Q: What is the target?

A: A protein acetyllysine N-acetyltransferase, possibly just one domain of it.

Q: The target sequence is MAKVVIFSGAGISAESGLSTFRDADGLWEKYRIEEICQAGCLSWNRENTLAFYDARREQLSAVEPNTAHHSIAKLQAKFPNDIAIITQNVDDLFERAGCKDVLHLHGFLPRLRCEECGVTHLIGYTKQERTFTCKNCGGSFRPDIVFFGEAAPMYEHLYDAMEDCQFLAIIGSSGNVVAMDHFALHVKHSILNNLEKSDAINERVYTKVLHQKATEAVDEIVEDVERFLRE

The starting design, an 86-residue minibinder, is VKPDLAESLEKLIDFLKNINTPRTKQAEKILQRFLDDLKKDGKIRFKFTKKEFRMLFEFLDQFDEYGFDVDDEVTKLVAELFDEQQ

This is the structural model for those sequences.
Amino acid sequence: MAKVVIFSGAGISAESGLSTFRDADGLWEKYRIEEICQAGCLSWNRENTLAFYDARREQLSAVEPNTAHHSIAKLQAKFPNDIAIITQNVDDLFERAGCKDVLHLHGFLPRLRCEECGVTHLIGYTKQERTFTCKNCGGSFRPDIVFFGEAAPMYEHLYDAMEDCQFLAIIGSSGNVVAMDHFALHVKHSILNNLEKSDAINERVYTKVLHQKATEAVDEIVEDVERFLRE
Amino acid sequence: VKPDLAESLEKLIDFLKNINTPRTKQAEKILQRFLDDLKKDGKIRFKFTKKEFRMLFEFLDQFDEYGFDVDDEVTKLVAELFDEQQ
């Protein structure tokens, strides 16, 4: 089990130019979150949901990993058995920077999942073909994204990683990573990187807090992790 | 207990009722007990199982990610209750 967990929030992706639900840009103005991203929406609002995720994949193709992604990839390459990378983000920017075994808690934009049997199909940045069906069972495909109210099975792997975690680094929080305060309370070494203070976050549970952009904070986080791992 | 906290819980419970899946029904039940205790005397007396807490944690994290307005005091209180029950 890895000694270090790097937990990434949406802020790191925003610094690469990838908008979030909270940002009011043209894509989100066209769609209401409750209509395109909640459990059951594929039964009554399917085309709008699929079109939204087609647009998300196109946005992803137009951006690049930033220096924070690259620095984390370099750190992981130096300590390949000691660092787990876990993210709320659904983009592939960590993978494109060279990170291995990235855990995506909320799913993965470049991938589809069969609604019936769960078989996955990688499509990268292309639009989902509406008539393409699962060769295993004939079922329809959907974005391999956890919609609101659906089960999020990858959280079991987060819980497993935190049992053995000695160093937790949260980087690029764009909002409330409120549940991670609980984990930080029970980990000996913890760093929170959140650009702005949030009333939802109990900063006192962290051994270090960095109120900077993820791309500005990453060097200090990497340095602290390297120091910990060399001891 | 702040009236805003109870109101925030009521809105969250109503939202989960509208989705109406087995998973959201389980979360609704847990939050309703939390709300009932808060309305009675502002003190939470029931205990979470580890599984129940993890389910609430996952929902609260999803609310934040999708931009649903969850009162920070709700999320803090859930976290504090879990730590006290450890």

Where does it sit?

A: Across target loops bearing Phe21, His106, Phe148 and Asn176, and helices bearing Tyr155, Tyr159 and His182. The binder's third helix supplies most of the contacts. All structures and changes in binding here come from computation, not measurement.

Q: What does tyrosine in place of the binder's Phe53 do?

A: It is predicted to be harmless, with no clear gain. Either ring rests against the target's His182, and the hydroxyl finds no partner. The starting design remains the running best.

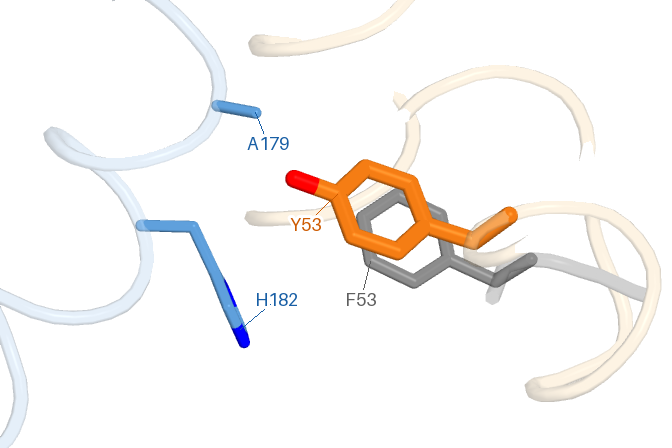
Tyrosine in place of Phe53 near Ala179 and His182, with the old side chain gray, the new one orange and target residues blue. These views use one predicted model apiece and draw its polar contacts as dashes; some don't hold up in repeat predictions, and the text doesn't count them.

Q: And aspartate in place of Glu58?

A: The mutant ranks far worse. Glutamate lies against the target's Tyr155 and hydrogen-bonds to Tyr159. Aspartate may be too short to do so, but its placement is too uncertain to tell.

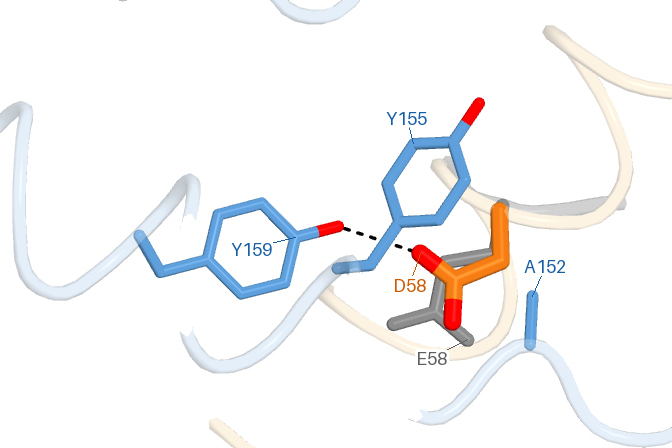
Aspartate in place of Glu58, with the target's Tyr155 and Tyr159.

Q: Phenylalanine in place of Glu65?

A: Computed binding goes up sharply. Glutamate hydrogen-bonded to the target's His106, whereas the ring nestles among Phe21, Gln88, Val90 and His106. This partly greasy pocket probably suits an aromatic group better than a charge, which is costly to bury. The mutant becomes the running best.

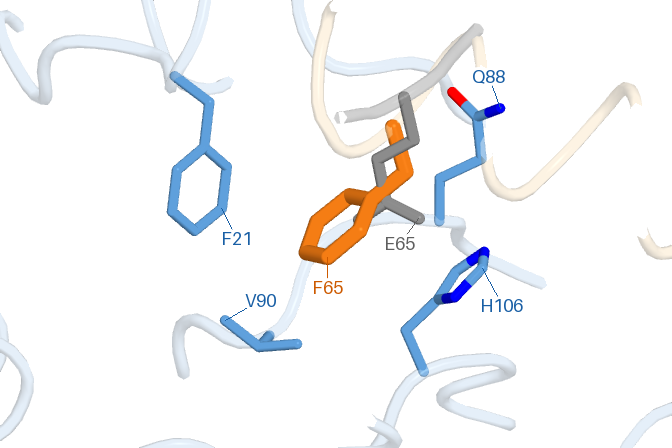
Phenylalanine in place of Glu65, with the target's Phe21, Gln88, Val90 and His106.

Q: Tyrosine in place of Phe65, with glutamate in place of Asp83?

A: The pair ranks worse. Tyrosine loses the target's Val90, while residue 83 trades Leu185 for a hydrogen bond to Asn202. Either mutation could be responsible.

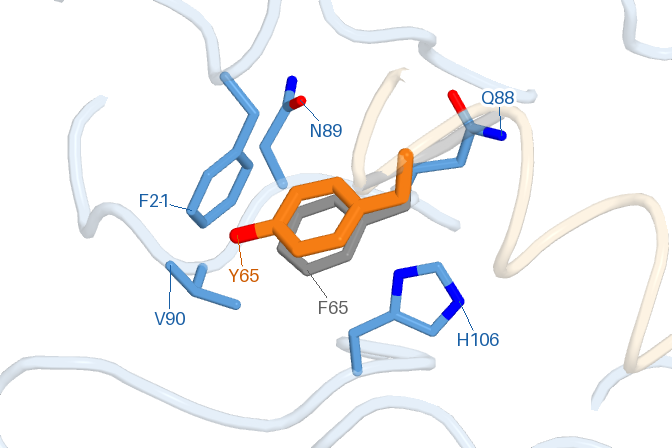
Tyrosine in place of Phe65, with the target's Phe21, Gln88, Val90 and His106.

Q: Glycine in place of Arg23?

A: Computed binding goes down. Arginine, on the second helix, hydrogen-bonds to the backbone of the target's Glu150, and glycine makes no lasting contact. Its flexibility may also loosen the helix.

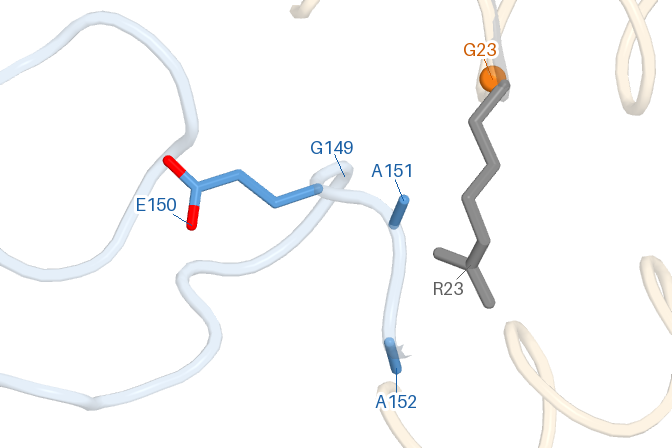
Glycine in place of Arg23, with target residues Gly149 to Ala152.

Q: Leucine in place of Phe65?

A: This is predicted to be very harmful. Leucine still meets the target's Phe21 and His106 but misses Gln88 and Val90. Being hydrophobic seems insufficient without the ring's reach and flat shape.

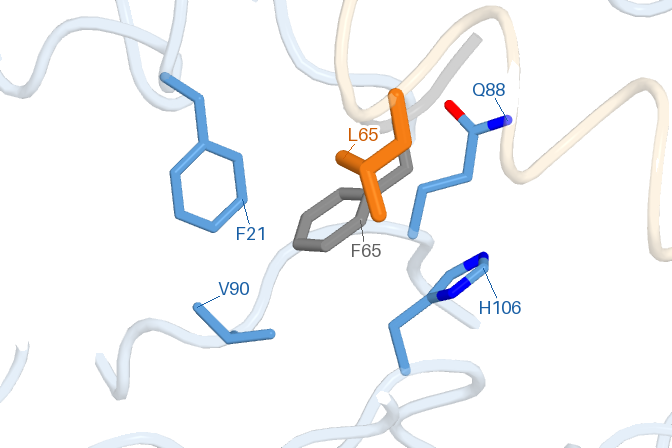
Leucine in place of Phe65, with the target's Phe21, Gln88, Val90 and His106.

Q: Methionine in place of Phe63, with tyrosine in place of Phe82?

A: Together they are predicted to be helpful, and both join Phe65 in the running best. Residue 63 still touches the target's Phe148, and residue 82 its His182. These unchanged partners don't explain the gain, and neither mutation can be credited alone.

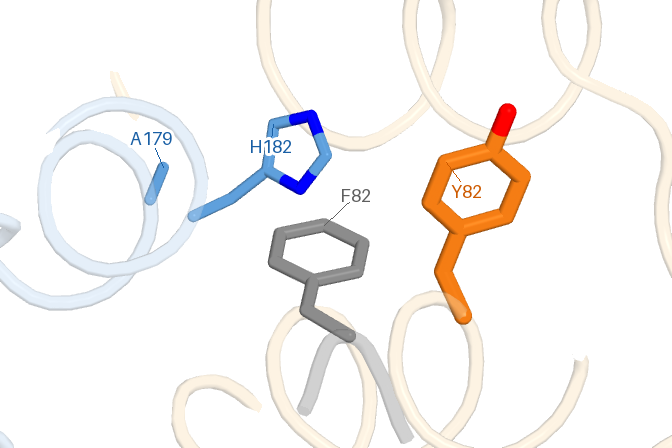
Tyrosine in place of Phe82, with the target's Ala179 and His182.

Q: Valine in place of Phe57, with histidine in place of Lys76?

A: This mutant ranks worse. Phe57 spans the target's Tyr155, Leu158, Tyr159, Ala179, Met180 and Phe183, of which valine keeps only Ala179. Histidine adds a hydrogen bond to the target's Asp199 backbone. The emptied hydrophobic pocket is a plausible cause, though histidine may contribute.

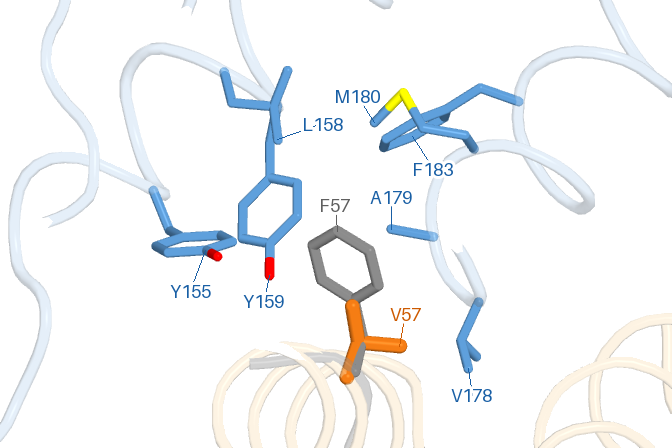
Valine in place of Phe57, with target residues including Tyr155, Ala179 and Phe183.

Q: Proline in place of Glu58, with isoleucine in place of Phe68?

A: Computed binding drops. Proline keeps the target's Tyr155 but loses Tyr159, hydrogen bond included. Isoleucine, in a binder loop, retains the ring's partners, Ile33 and Phe148. The contacts point toward proline without clearing isoleucine.

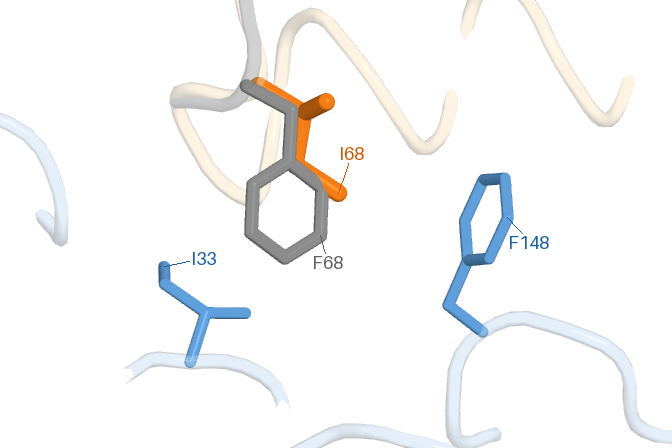
Isoleucine in place of Phe68, with the target's Ile33 and Phe148.

Q: Tyrosine in place of Leu16, with serine in place of Thr21?

A: The combination is predicted to be harmful. Tyrosine touches the target's Phe148, as leucine did. Serine only grazes Ala39 and Gly149, losing threonine's hydrogen bond to the Gly149 backbone. That loss may matter, but so may tyrosine's bulk.

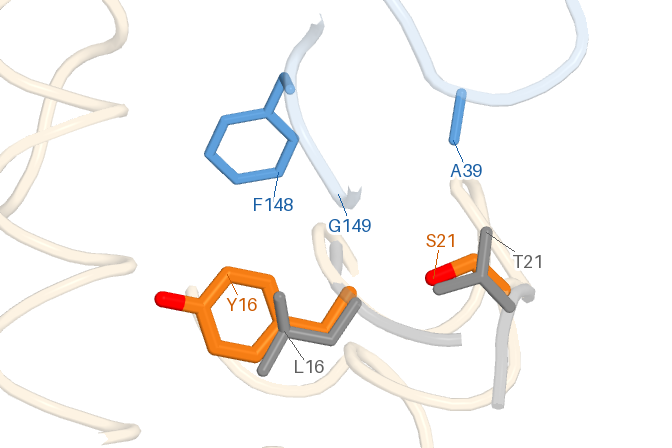
Tyrosine in place of Leu16 and serine in place of Thr21, with the target's Ala39, Phe148 and Gly149.

Q: Valine in place of Phe57, with isoleucine in place of Asp64?

A: They rank worse. Valine reaches only the target's Val178 and Ala179. Isoleucine stays beside Asn176 but cannot make aspartate's hydrogen bonds to that residue's backbone and to Gln88. Both losses could count.

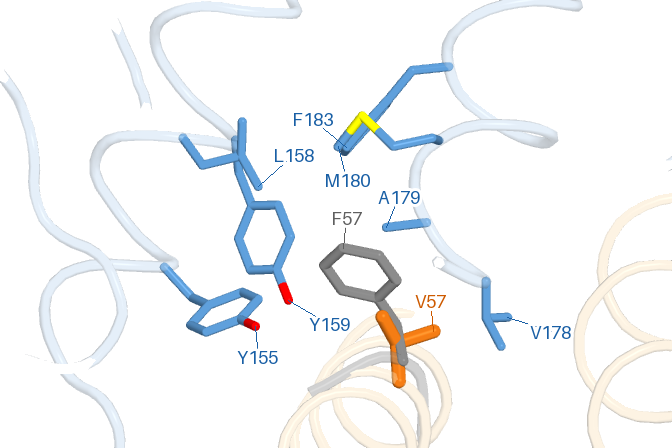
Valine in place of Phe57, with target residues including Tyr159, Val178 and Ala179.

Q: Tyrosine in place of Thr75?

A: Computed binding goes down. Threonine, on the fourth helix, fits against the target's Val178 and Ala200, while tyrosine keeps only Ala200. The space may suit a compact side chain.

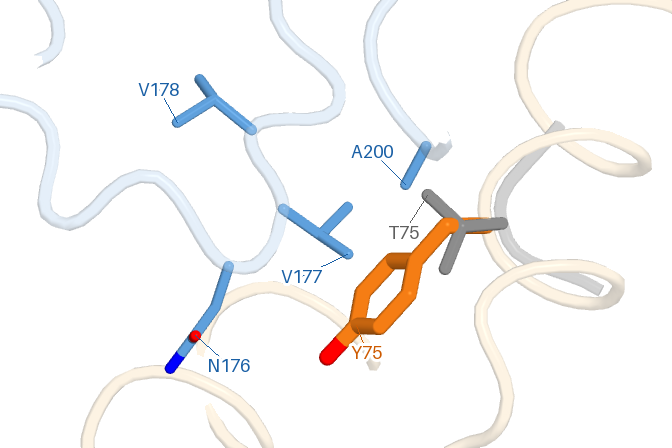
Tyrosine in place of Thr75, with the target's Val178 and Ala200.

Q: Proline in place of Glu58, by itself?

A: It ranks worse. The link to the target's Tyr159 disappears again, and proline may also strain the helix. The earlier pair therefore did not need isoleucine at 68 to fall behind.

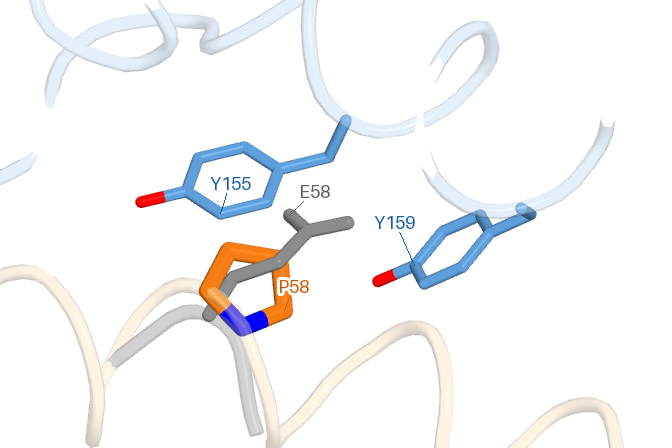
Proline in place of Glu58, with the target's Tyr155 and Tyr159.

Q: Glutamate in place of Asp64?

A: The mutation is predicted to be harmful. Despite keeping the charge, it loses the hydrogen bonds to the target's Gln88 and Asn176 backbone, as isoleucine did. Aspartate's shorter length apparently positions the carboxylate for both.

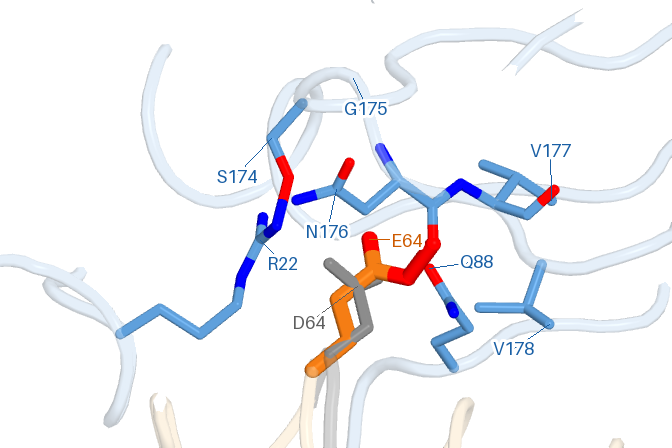
Glutamate in place of Asp64, with the target's Gln88, Gly175 and Asn176.

Q: Histidine in place of Lys76, alone?

A: Computed binding falls. Histidine keeps the target's Ala200 and gains a hydrogen bond to the Asp199 backbone, but the binder's Thr75 loses Ala200. Lysine's positive charge may be more useful near that acidic residue. Valine at 57 thus cannot take sole blame for their earlier pairing.

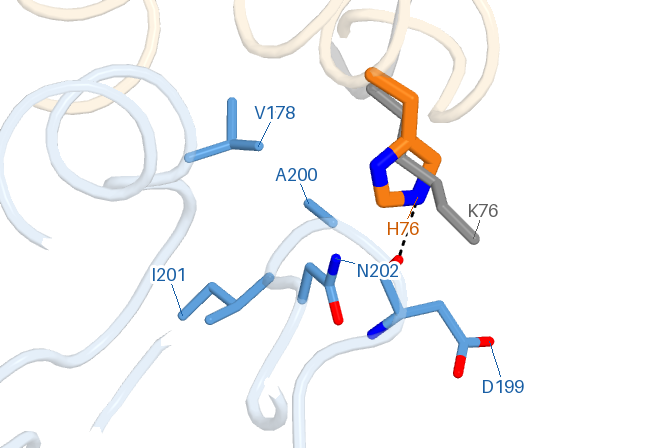
Histidine in place of Lys76, with the target's Asp199 and Ala200.

Q: Valine in place of Phe65?

A: The mutant ranks worse. Valine touches the target's Phe21, Gln88 and His106 but, like leucine and tyrosine, misses Val90. Phenylalanine seems to fill this pocket most completely.

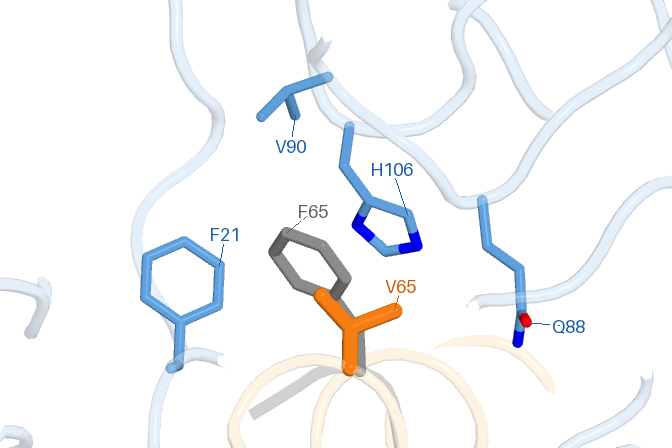
Valine in place of Phe65, with the target's Phe21, Gln88, Val90 and His106.

Q: Glutamine in place of Glu58, with glycine in place of Phe68?

A: Computed binding goes down steeply. Glutamine lies against the target's Ala152 and Tyr155, giving up Tyr159. Glycine loses Phe148 and only brushes Ile33. A hydrogen bond and a hydrophobic contact vanish together, so their shares are unknown.

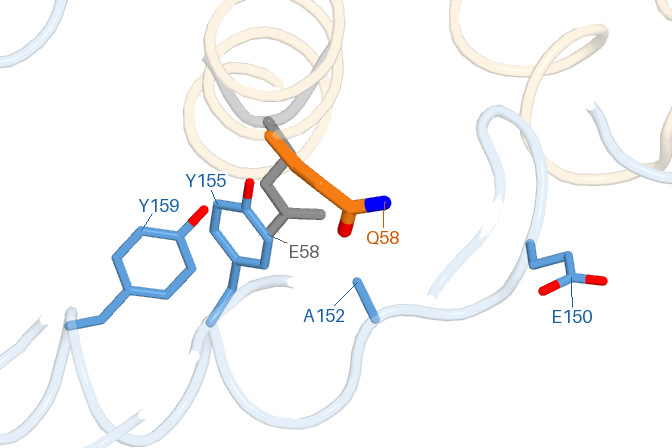
Glutamine in place of Glu58, with the target's Ala152, Tyr155 and Tyr159.

Q: Threonine in place of Phe15, with histidine in place of Lys76?

A: This pair ranks worse. Threonine loses the ring's contact with the target's Phe148, and histidine again bonds to the Asp199 backbone. Since histidine alone is predicted to be harmful, threonine's effect is unclear.

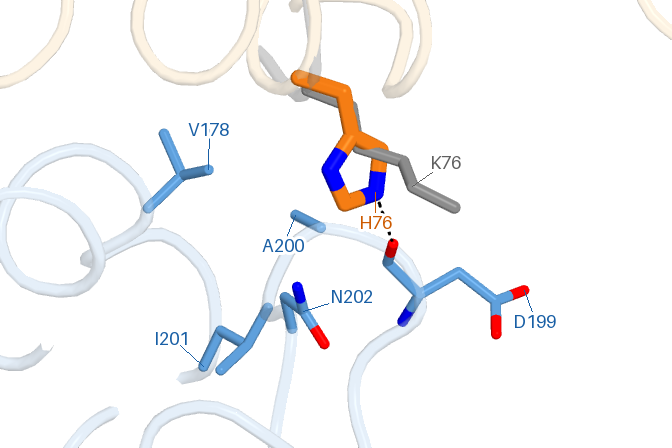
Histidine in place of Lys76, with the target's Asp199 and Ala200.

Q: Which design is best overall?

A: The one carrying Met63, Phe65 and Tyr82. It ranks far better than the start, and its interface is predicted with confidence. Its sequence is VKPDLAESLEKLIDFLKNINTPRTKQAEKILQRFLDDLKKDGKIRFKFTKKEFRMLFEFLDQMDFYGFDVDDEVTKLVAELYDEQQ

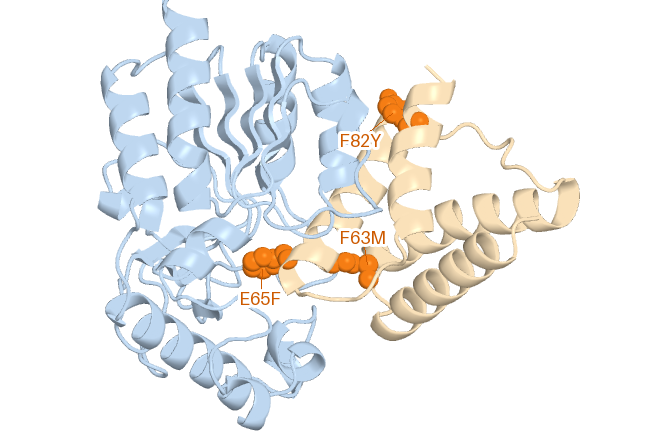
The final complex, with the target pale blue, the binder pale orange and side chains that differ from the start as orange spheres.

Q: What does this target want from a binder?

A: The predictions most clearly favor phenylalanine at binder position 65, reaching the target's Val90. They also support a large hydrophobic group at 57, between the target's Tyr155 and Phe183, and a cluster around its Phe148 that includes binder residues 15, 63 and 68, though mutations at these positions all came in pairs.

Among polar binder residues, they favor Glu58 for the target's Tyr159, Asp64 for Gln88 and Asn176, and Arg23 for the Glu150 backbone. The fourth helix does better with compact Thr75 and charged Lys76, while position 53 accepts phenylalanine or tyrosine.

They argue against burying glutamate at 65 or shrinking the ring there, putting proline at 58, and changing the length of the acids at 58 and 64. Even a new hydrogen bond, like that of His76, can come with weaker predicted binding.